Researcher: The target is a Mut7-C RNAse domain-containing protein from Candidatus Bathyarchaeota archaeon.

Target sequence: MGDPSFILDGMLGSLARWLRIAGYDSIYYRGLDDNLLLVEIMSFSRIMLTRDRELFQRSQKLGLRSMYLESEEVKVQLSHLKTELGVELSATNSRCPRCNGSLRKTPKADVQDLVPAESFNAFDEFWVCGTCSRAYWKGSHWEKIRETLDST

Starting antibody Fv: VH: QVQLQESGPGLVKPSETLSLTCTVSGGSKSISDDDWGWIRQPPGKGLEWIGSILEFGMAEYNPSLKSRVTISVDTSKNQFSLKMNSMTAADTAVYYCAREPEGTVTARRRAGSDPIDYWGQGTLVTVSS VL: QSALTQPPSVSGAPGQRVAISCTGSSATISSVFDVHWYQQLPRTAPKLLIYGGNLNSSGVPDRFSGSQSGTSASLVITGLQPEDEADYFCQSWDKGLNADVFGTGTKVTVL

Co-folded model of the target and the binder:
């Protein structure tokens, strides 16, 4: 059994981005028919995360895997997931926080056209999303991301 | 209703640094929970994205400007800011701050830019010697 | 060259239909990248009109509609009204530039 994957309702966009940073395949659902959401859960064995009590109750009646999240605070939500699902929250194998795509460590020579020249010159290690081609590097905010995940 | 208001000098001398602040009001969430952007528009011309600061404090910058631009957040004041070094006459523009709501992905997930759902009024910055 | 090209202007009489194209490439407009549209009335800030390619922002009437196919997007205004006289901009991500980009802009004139 591989790592869990998630589908998150429209009140949980921030959590979706944090789960992606922590390496979990996380689809953020917003504003579409609940039936499309339920089909996605059934088709791909995703755990539904929601702050919508009625949607949660409906998913429970259908026997679907879901969690109701009471807190609006992302750190509390992450801690709750860690406790209830036993997930590991580290930034060692991140997914793209913007689009959920896979990140590949990419040779510096291959990112010259993907990043600003100044970032290219300042850093030696880069990761590129296979879906949207956004490039990432470990700048000053990476330490804060690790501290936040470690504090859960 | 979220409201955004730019503040800062309207006149900057060539080679000096522009510093603008956007004050966010009317929201119930911490400013650090959303993405925020800066966009500019030279008089009579189109829109140019300057950069965005994402949740987590990660910044993305227009490659043409990135060597001169820094975007930062002050959560204690519900503010985010733009600093742009080495200003020239070509940088004369109306500068807008903006909110970029958290990702909008359907069940089939689509990538791309987040929409900008709130814009400030804009502030004209003139670069003149 | 601009990453997203729009006609500089379009015009129509009240009640008519106008369409504004936004022409990109596989780097900017595809089945993966959503296009957003903004209306900028004279001497005002832009306002979100269409997001996700075809979804109207809150308060935007149904006479505005968006679509996206291939490497192009389109904004259509039916029942054109005098208050629609404005500049209109498309927006997308450009994976080649690694940047958000706006279209060149289209001025709509109501005759």

Modeller: All structures and binding effects here are computed predictions, with nothing measured at the bench.

Researcher: With each chain numbered sequentially, H: and L: marking the antibody's heavy and light chains, and target residues unprefixed, what does H:Thr104Gln in CDR-H3 do?

Modeller: It ranks level with the start, which remains the current lead. The threonine only grazes Tyr28 and Arg30, whereas the glutamine forms backbone-to-backbone hydrogen bonds with them. H:Met58 also gains contact with Pro97, but L:Asn98 loses its hydrogen bond to the Leu114 backbone, so the changes may cancel.

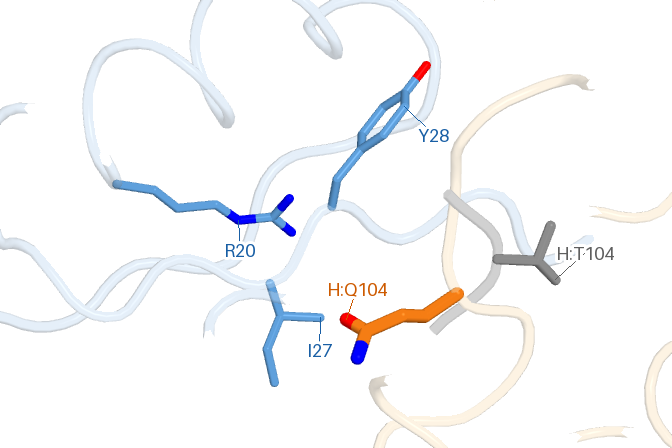
H:Thr104Gln near Arg20, Ile27 and Tyr28, with the old binder overlaid on the new pose, the old side chain gray, the new one orange and target residues blue. Dashes in these pictures mark polar contacts in a single prediction; a bond that most other predictions lack is treated as absent in the text.

Researcher: What about H:Glu102Ser, in the same loop?

Modeller: The ranking hardly moves, and the swap is dropped. Glutamate lies against Gly13 and Ser14 in a target helix, while the smaller serine meets Arg17. Elsewhere H:Glu60 settles against Arg134, but L:Phe33 leaves Cys132 and L:Asn98 loses its bond to Leu114.

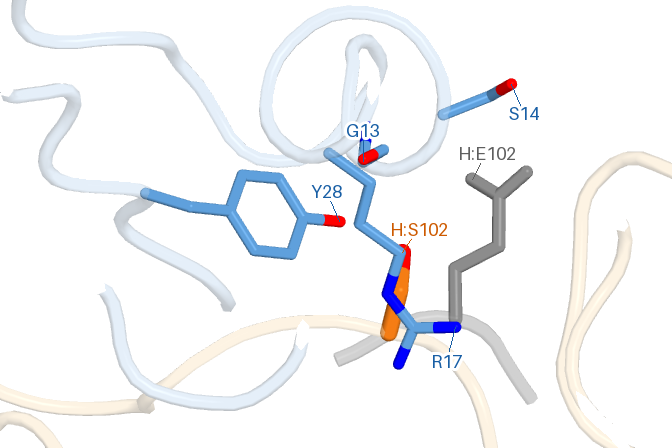
H:Glu102Ser beside Gly13, Ser14, Arg17 and Tyr28.

Researcher: And H:Phe56Ala in CDR-H2 together with H:Arg109Ala in CDR-H3?

Modeller: The pair comes out about even and is not kept. H:Phe56 covers Arg17, Trp18, Ile21 and Ile145, of which alanine retains Trp18 and Ile145. H:Arg109 merely brushes Asn100, Gly101 and Thr131, and its replacement has no lasting contact. New contacts of H:Met58 with Pro97 and H:Ala111 with Thr131 might offset the missing ring.

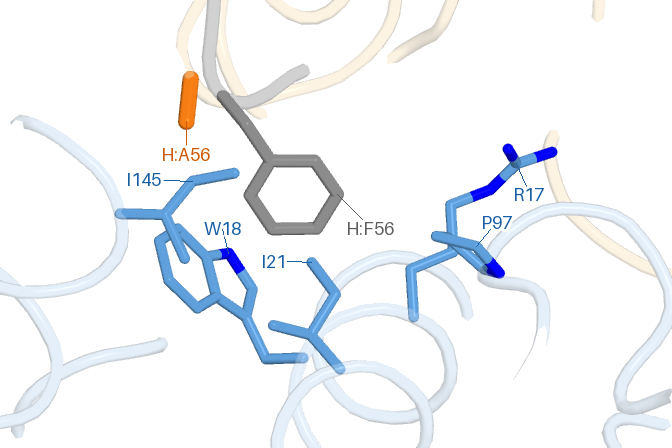
H:Phe56Ala among Arg17, Trp18, Ile21, Pro97 and Ile145.

Researcher: How does H:Pro101Leu in CDR-H3 fare?

Modeller: It ranks higher and becomes the current lead. Proline has no stable contact with the target, while leucine rests against Arg30 in a target loop. Arginine has a hydrocarbon stretch beneath its charged tip, which plausibly suits leucine. Removing proline's backbone constraint may also help.

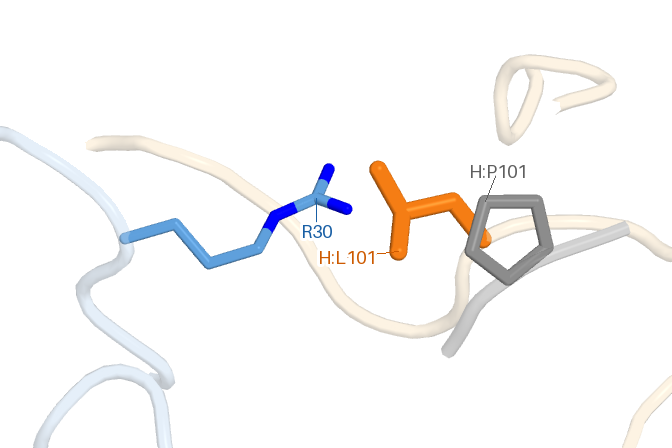
H:Pro101Leu next to Arg30.

Researcher: On that background, what comes of H:Gly112Leu, further along the loop?

Modeller: There is no real change in rank, so glycine stays. Either residue hydrogen-bonds to Arg134 through its own backbone. The added side chain finds no partner, and neighbouring H:Ala111 loses contact with Cys99.

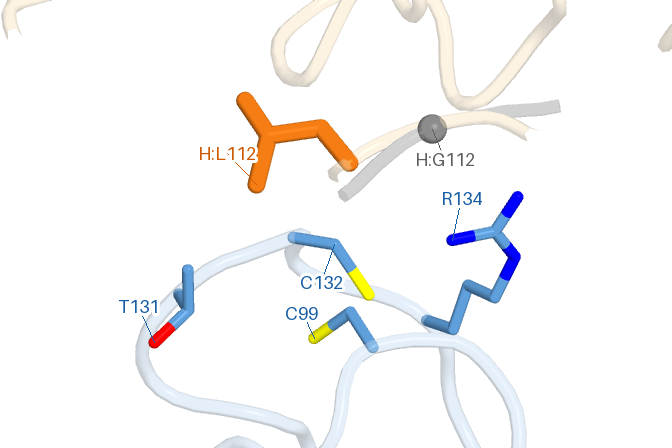
H:Gly112Leu with Cys99, Thr131, Cys132 and Arg134.

Researcher: What happens with H:Glu102Phe?

Modeller: This swap comes out ahead in the prediction and is carried forward. Before it, the glutamate's contact is a hydrogen bond from its backbone to Arg30. Phenylalanine lies against Gly13, Arg17 and Tyr28. Serine made no difference in the starting design, so the benefit probably comes from a broad ring covering the surface between helix and strand, more than from removing the charge.

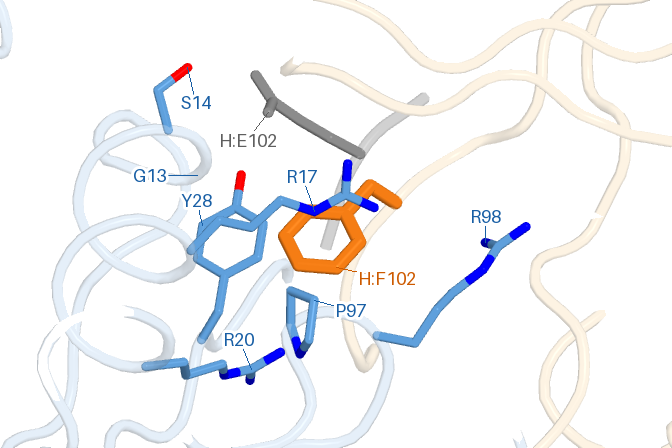
H:Glu102Phe among Gly13, Ser14, Arg17, Arg20 and Tyr28.

Researcher: Over in CDR-H1, what does H:Asp33Thr do?

Modeller: It roughly ties with the current lead and is set aside. Both residues only skim Ser14. The H:Gly112 backbone gains a bond to Arg134, while H:Asp35 loses a salt bridge to Arg98, H:Met58 its contact with Pro97, and H:Thr104 its backbone bond to Tyr28. These shifts do not explain why the rank holds.

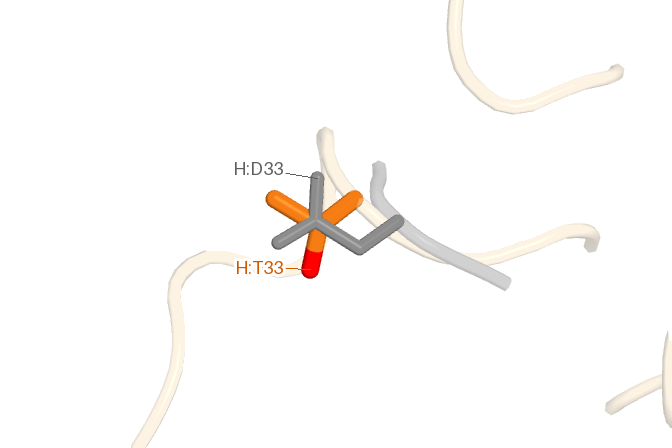
H:Asp33Thr, with no target residue near enough to be drawn.

Researcher: And H:Ala107Trp, in the middle of CDR-H3?

Modeller: The design ranks about the same, so alanine remains. Alanine touches Glu40, and tryptophan extends that contact to Tyr29 and Leu36, while H:Arg109 meets Ile27. Covering more surface is evidently not always enough to improve predicted binding.

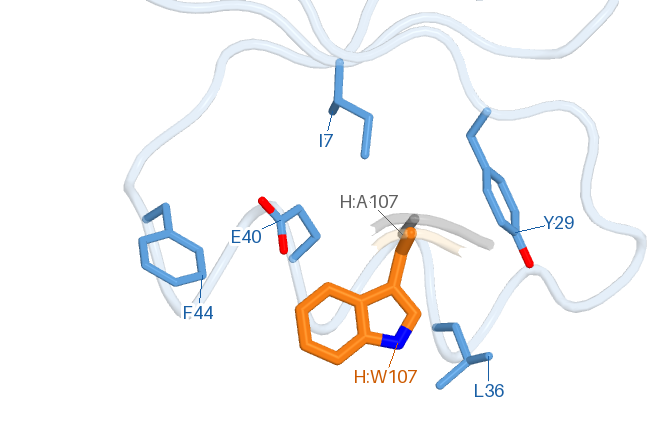
H:Ala107Trp near Ile7, Tyr29, Leu36, Glu40 and Phe44.

Researcher: The next step pairs H:Ala59Thr in CDR-H2 with H:Arg110Pro in CDR-H3. Where does it land?

Modeller: It ranks higher, and both swaps enter the current lead. Neither residue at H:59 holds a target contact. H:Arg110 only grazes Cys99, whereas proline sits against Thr131. H:Ala111 lets go of Cys99 and Thr131, but the H:Gly112 backbone bonds to Arg134, L:Phe33 meets Cys132, and L:Lys95 bonds to the Gly130 backbone. Proline may steady a useful loop shape, though neither swap appears alone, so neither can take the credit.

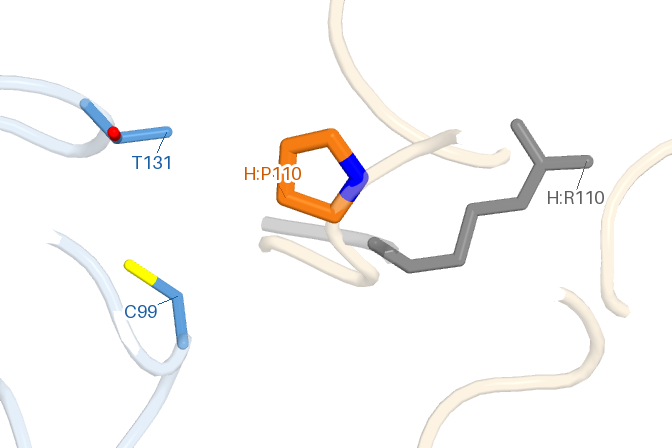
H:Arg110Pro beside Cys99 and Thr131.

Researcher: What about H:Leu54Glu in CDR-H2 combined with H:Thr104Gln?

Modeller: That combination comes out behind in the prediction and is discarded. Leucine leans on Arg98, while glutamate makes only glancing contact with Arg17. At H:104, the backbone bonds to Tyr28 and Arg30 persist. H:Glu100 loses its salt bridge to Arg98 and L:Lys95 its bond to Gly130, although H:Lys29 and H:Asp33 gain bonds to the backbones of Gly10 and Ser14, and H:Asp34 pairs with Arg30.

Since H:Thr104Gln alone was neutral in the starting design, H:Leu54Glu is the likelier cause. It may give up useful nonpolar contact while crowding another acid among those already around Arg98.

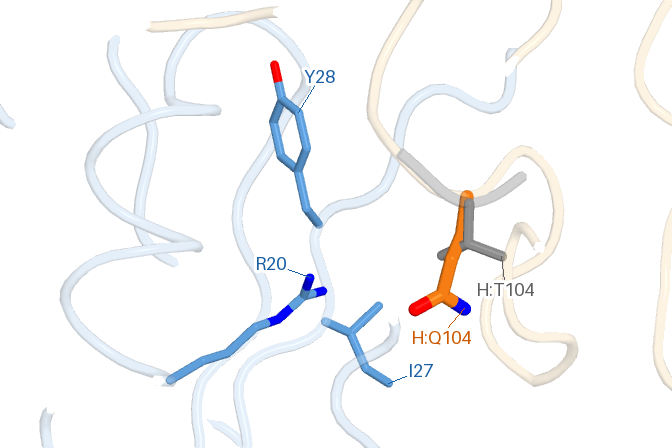
H:Thr104Gln with Arg20, Ile27 and Tyr28.

Researcher: How does H:Asp35Asn in CDR-H1 compare?

Modeller: It ranks lower, so aspartate is retained. Aspartate forms a salt bridge with Arg17, which asparagine scarcely reaches. The two are nearly the same size, which points to the negative charge as the useful feature. The backbone bond between H:Thr104 and Arg30 also goes, as do the bonds from L:Lys95 to the Gly130 and Thr131 backbones.

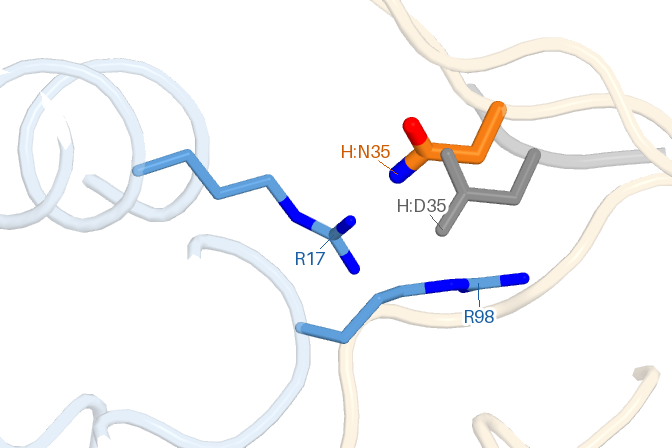
H:Asp35Asn near Arg17 and Arg98.

Researcher: And H:Thr104Ile with H:Asp114Asn, both in CDR-H3?

Modeller: The prediction puts this step behind the current lead, and neither swap is kept. Isoleucine touches Arg30 but lacks threonine's backbone pairing with Tyr28 and Arg30. At H:114, a salt bridge to Arg98 becomes a hydrogen bond from a neutral amide. Either loss could matter, and this step cannot separate them.

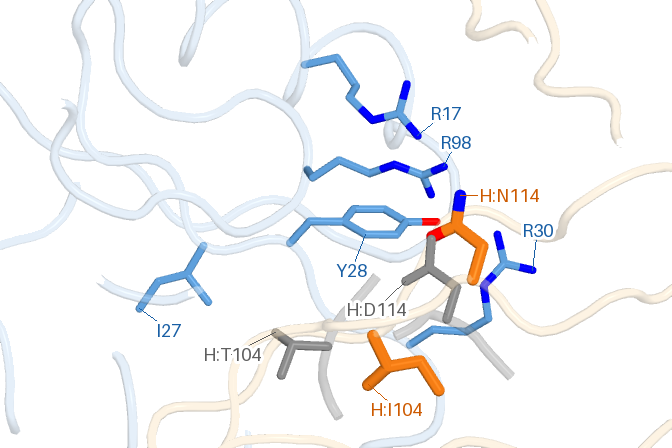
H:Thr104Ile and H:Asp114Asn with Arg17, Ile27, Tyr28, Arg30 and Arg98.

Researcher: What does H:Met58Phe do in CDR-H2?

Modeller: Phenylalanine comes out ahead in the prediction and joins the current lead. Methionine contacts Pro97, Tyr136 and His141. The ring keeps those and adds Ile21, Trp142 and Ile145, so it probably fills this largely nonpolar, aromatic patch more completely. Elsewhere H:Phe102 gains contact with Arg20, and H:Val105 with Gly31.

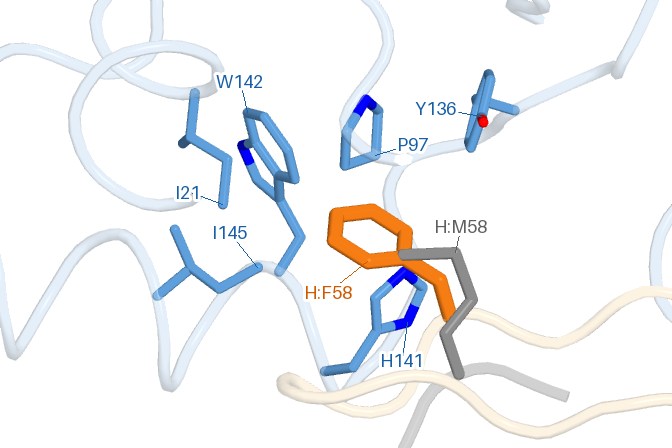
H:Met58Phe among Ile21, Pro97, Tyr136, His141, Trp142 and Ile145.

Researcher: On the light chain, what about L:Asn98Ala in CDR-L3?

Modeller: The rank is essentially unchanged, and asparagine stays. It rests on Leu114, whereas alanine touches Ser133. H:Phe58 loses contact with His141, and L:Lys95 loses its bond to Thr131 and its contact with Ser133. The prediction appears to tolerate this rearrangement.

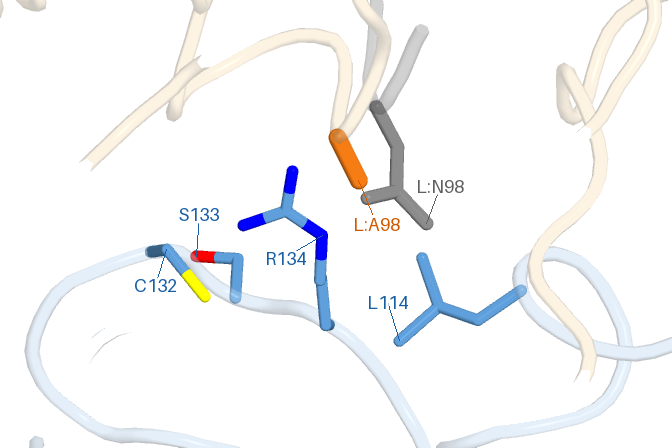
L:Asn98Ala beside Leu114, Cys132, Ser133 and Arg134.

Researcher: Which design stands highest overall?

Modeller: The one carrying H:Met58Phe, H:Ala59Thr, H:Pro101Leu, H:Glu102Phe and H:Arg110Pro. It ranks far higher than the start, and its interface is predicted with confidence.

Its sequence: VH: QVQLQESGPGLVKPSETLSLTCTVSGGSKSISDDDWGWIRQPPGKGLEWIGSILEFGFTEYNPSLKSRVTISVDTSKNQFSLKMNSMTAADTAVYYCARELFGTVTARRPAGSDPIDYWGQGTLVTVSS VL: QSALTQPPSVSGAPGQRVAISCTGSSATISSVFDVHWYQQLPRTAPKLLIYGGNLNSSGVPDRFSGSQSGTSASLVITGLQPEDEADYFCQSWDKGLNADVFGTGTKVTVL

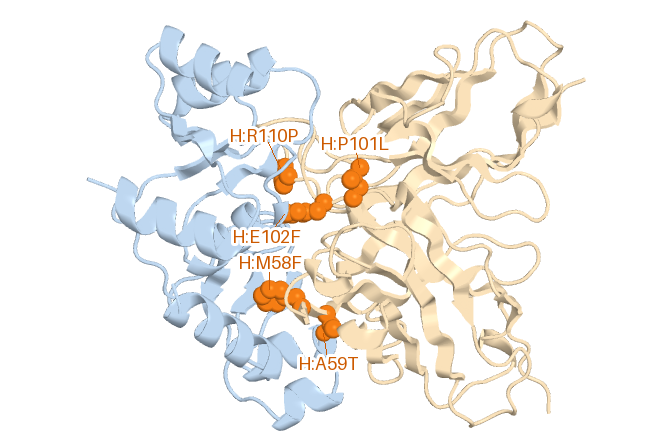
The whole final complex, with the target pale blue, the binder pale orange and side chains that differ from the start as orange spheres.

Researcher: So what does this target want from a binder?

Modeller: The predictions favor nonpolar side chains at particular sites: an aromatic ring at H:58 against the patch around Ile21, Trp142 and Ile145, another at H:102 across Gly13, Arg17, Arg20 and Tyr28, and leucine at H:101 on Arg30. H:Pro110 and H:Thr59 are favored as a pair.

They also favor acids facing the target's arginines. H:Asp35 with Arg17 has the clearest support, while H:Glu60, H:Glu100 and H:Asp114 pair with Arg98 in the model, and H:Glu60 with Arg134 too. Among these charges, H:54 seems best left as leucine. H:104 appears to need a residue that allows backbone pairing with Tyr28 and Arg30, as threonine and glutamine do.

The predictions argue against neutralizing H:Asp35 and, less certainly because the swaps came in pairs, against glutamate at H:54, isoleucine at H:104 or asparagine at H:114. Extra bulk at H:107 or H:112 brings no predicted gain, so larger side chains are best placed at H:58, H:101 and H:102, with the salt bridges to Arg17 and Arg98 left intact.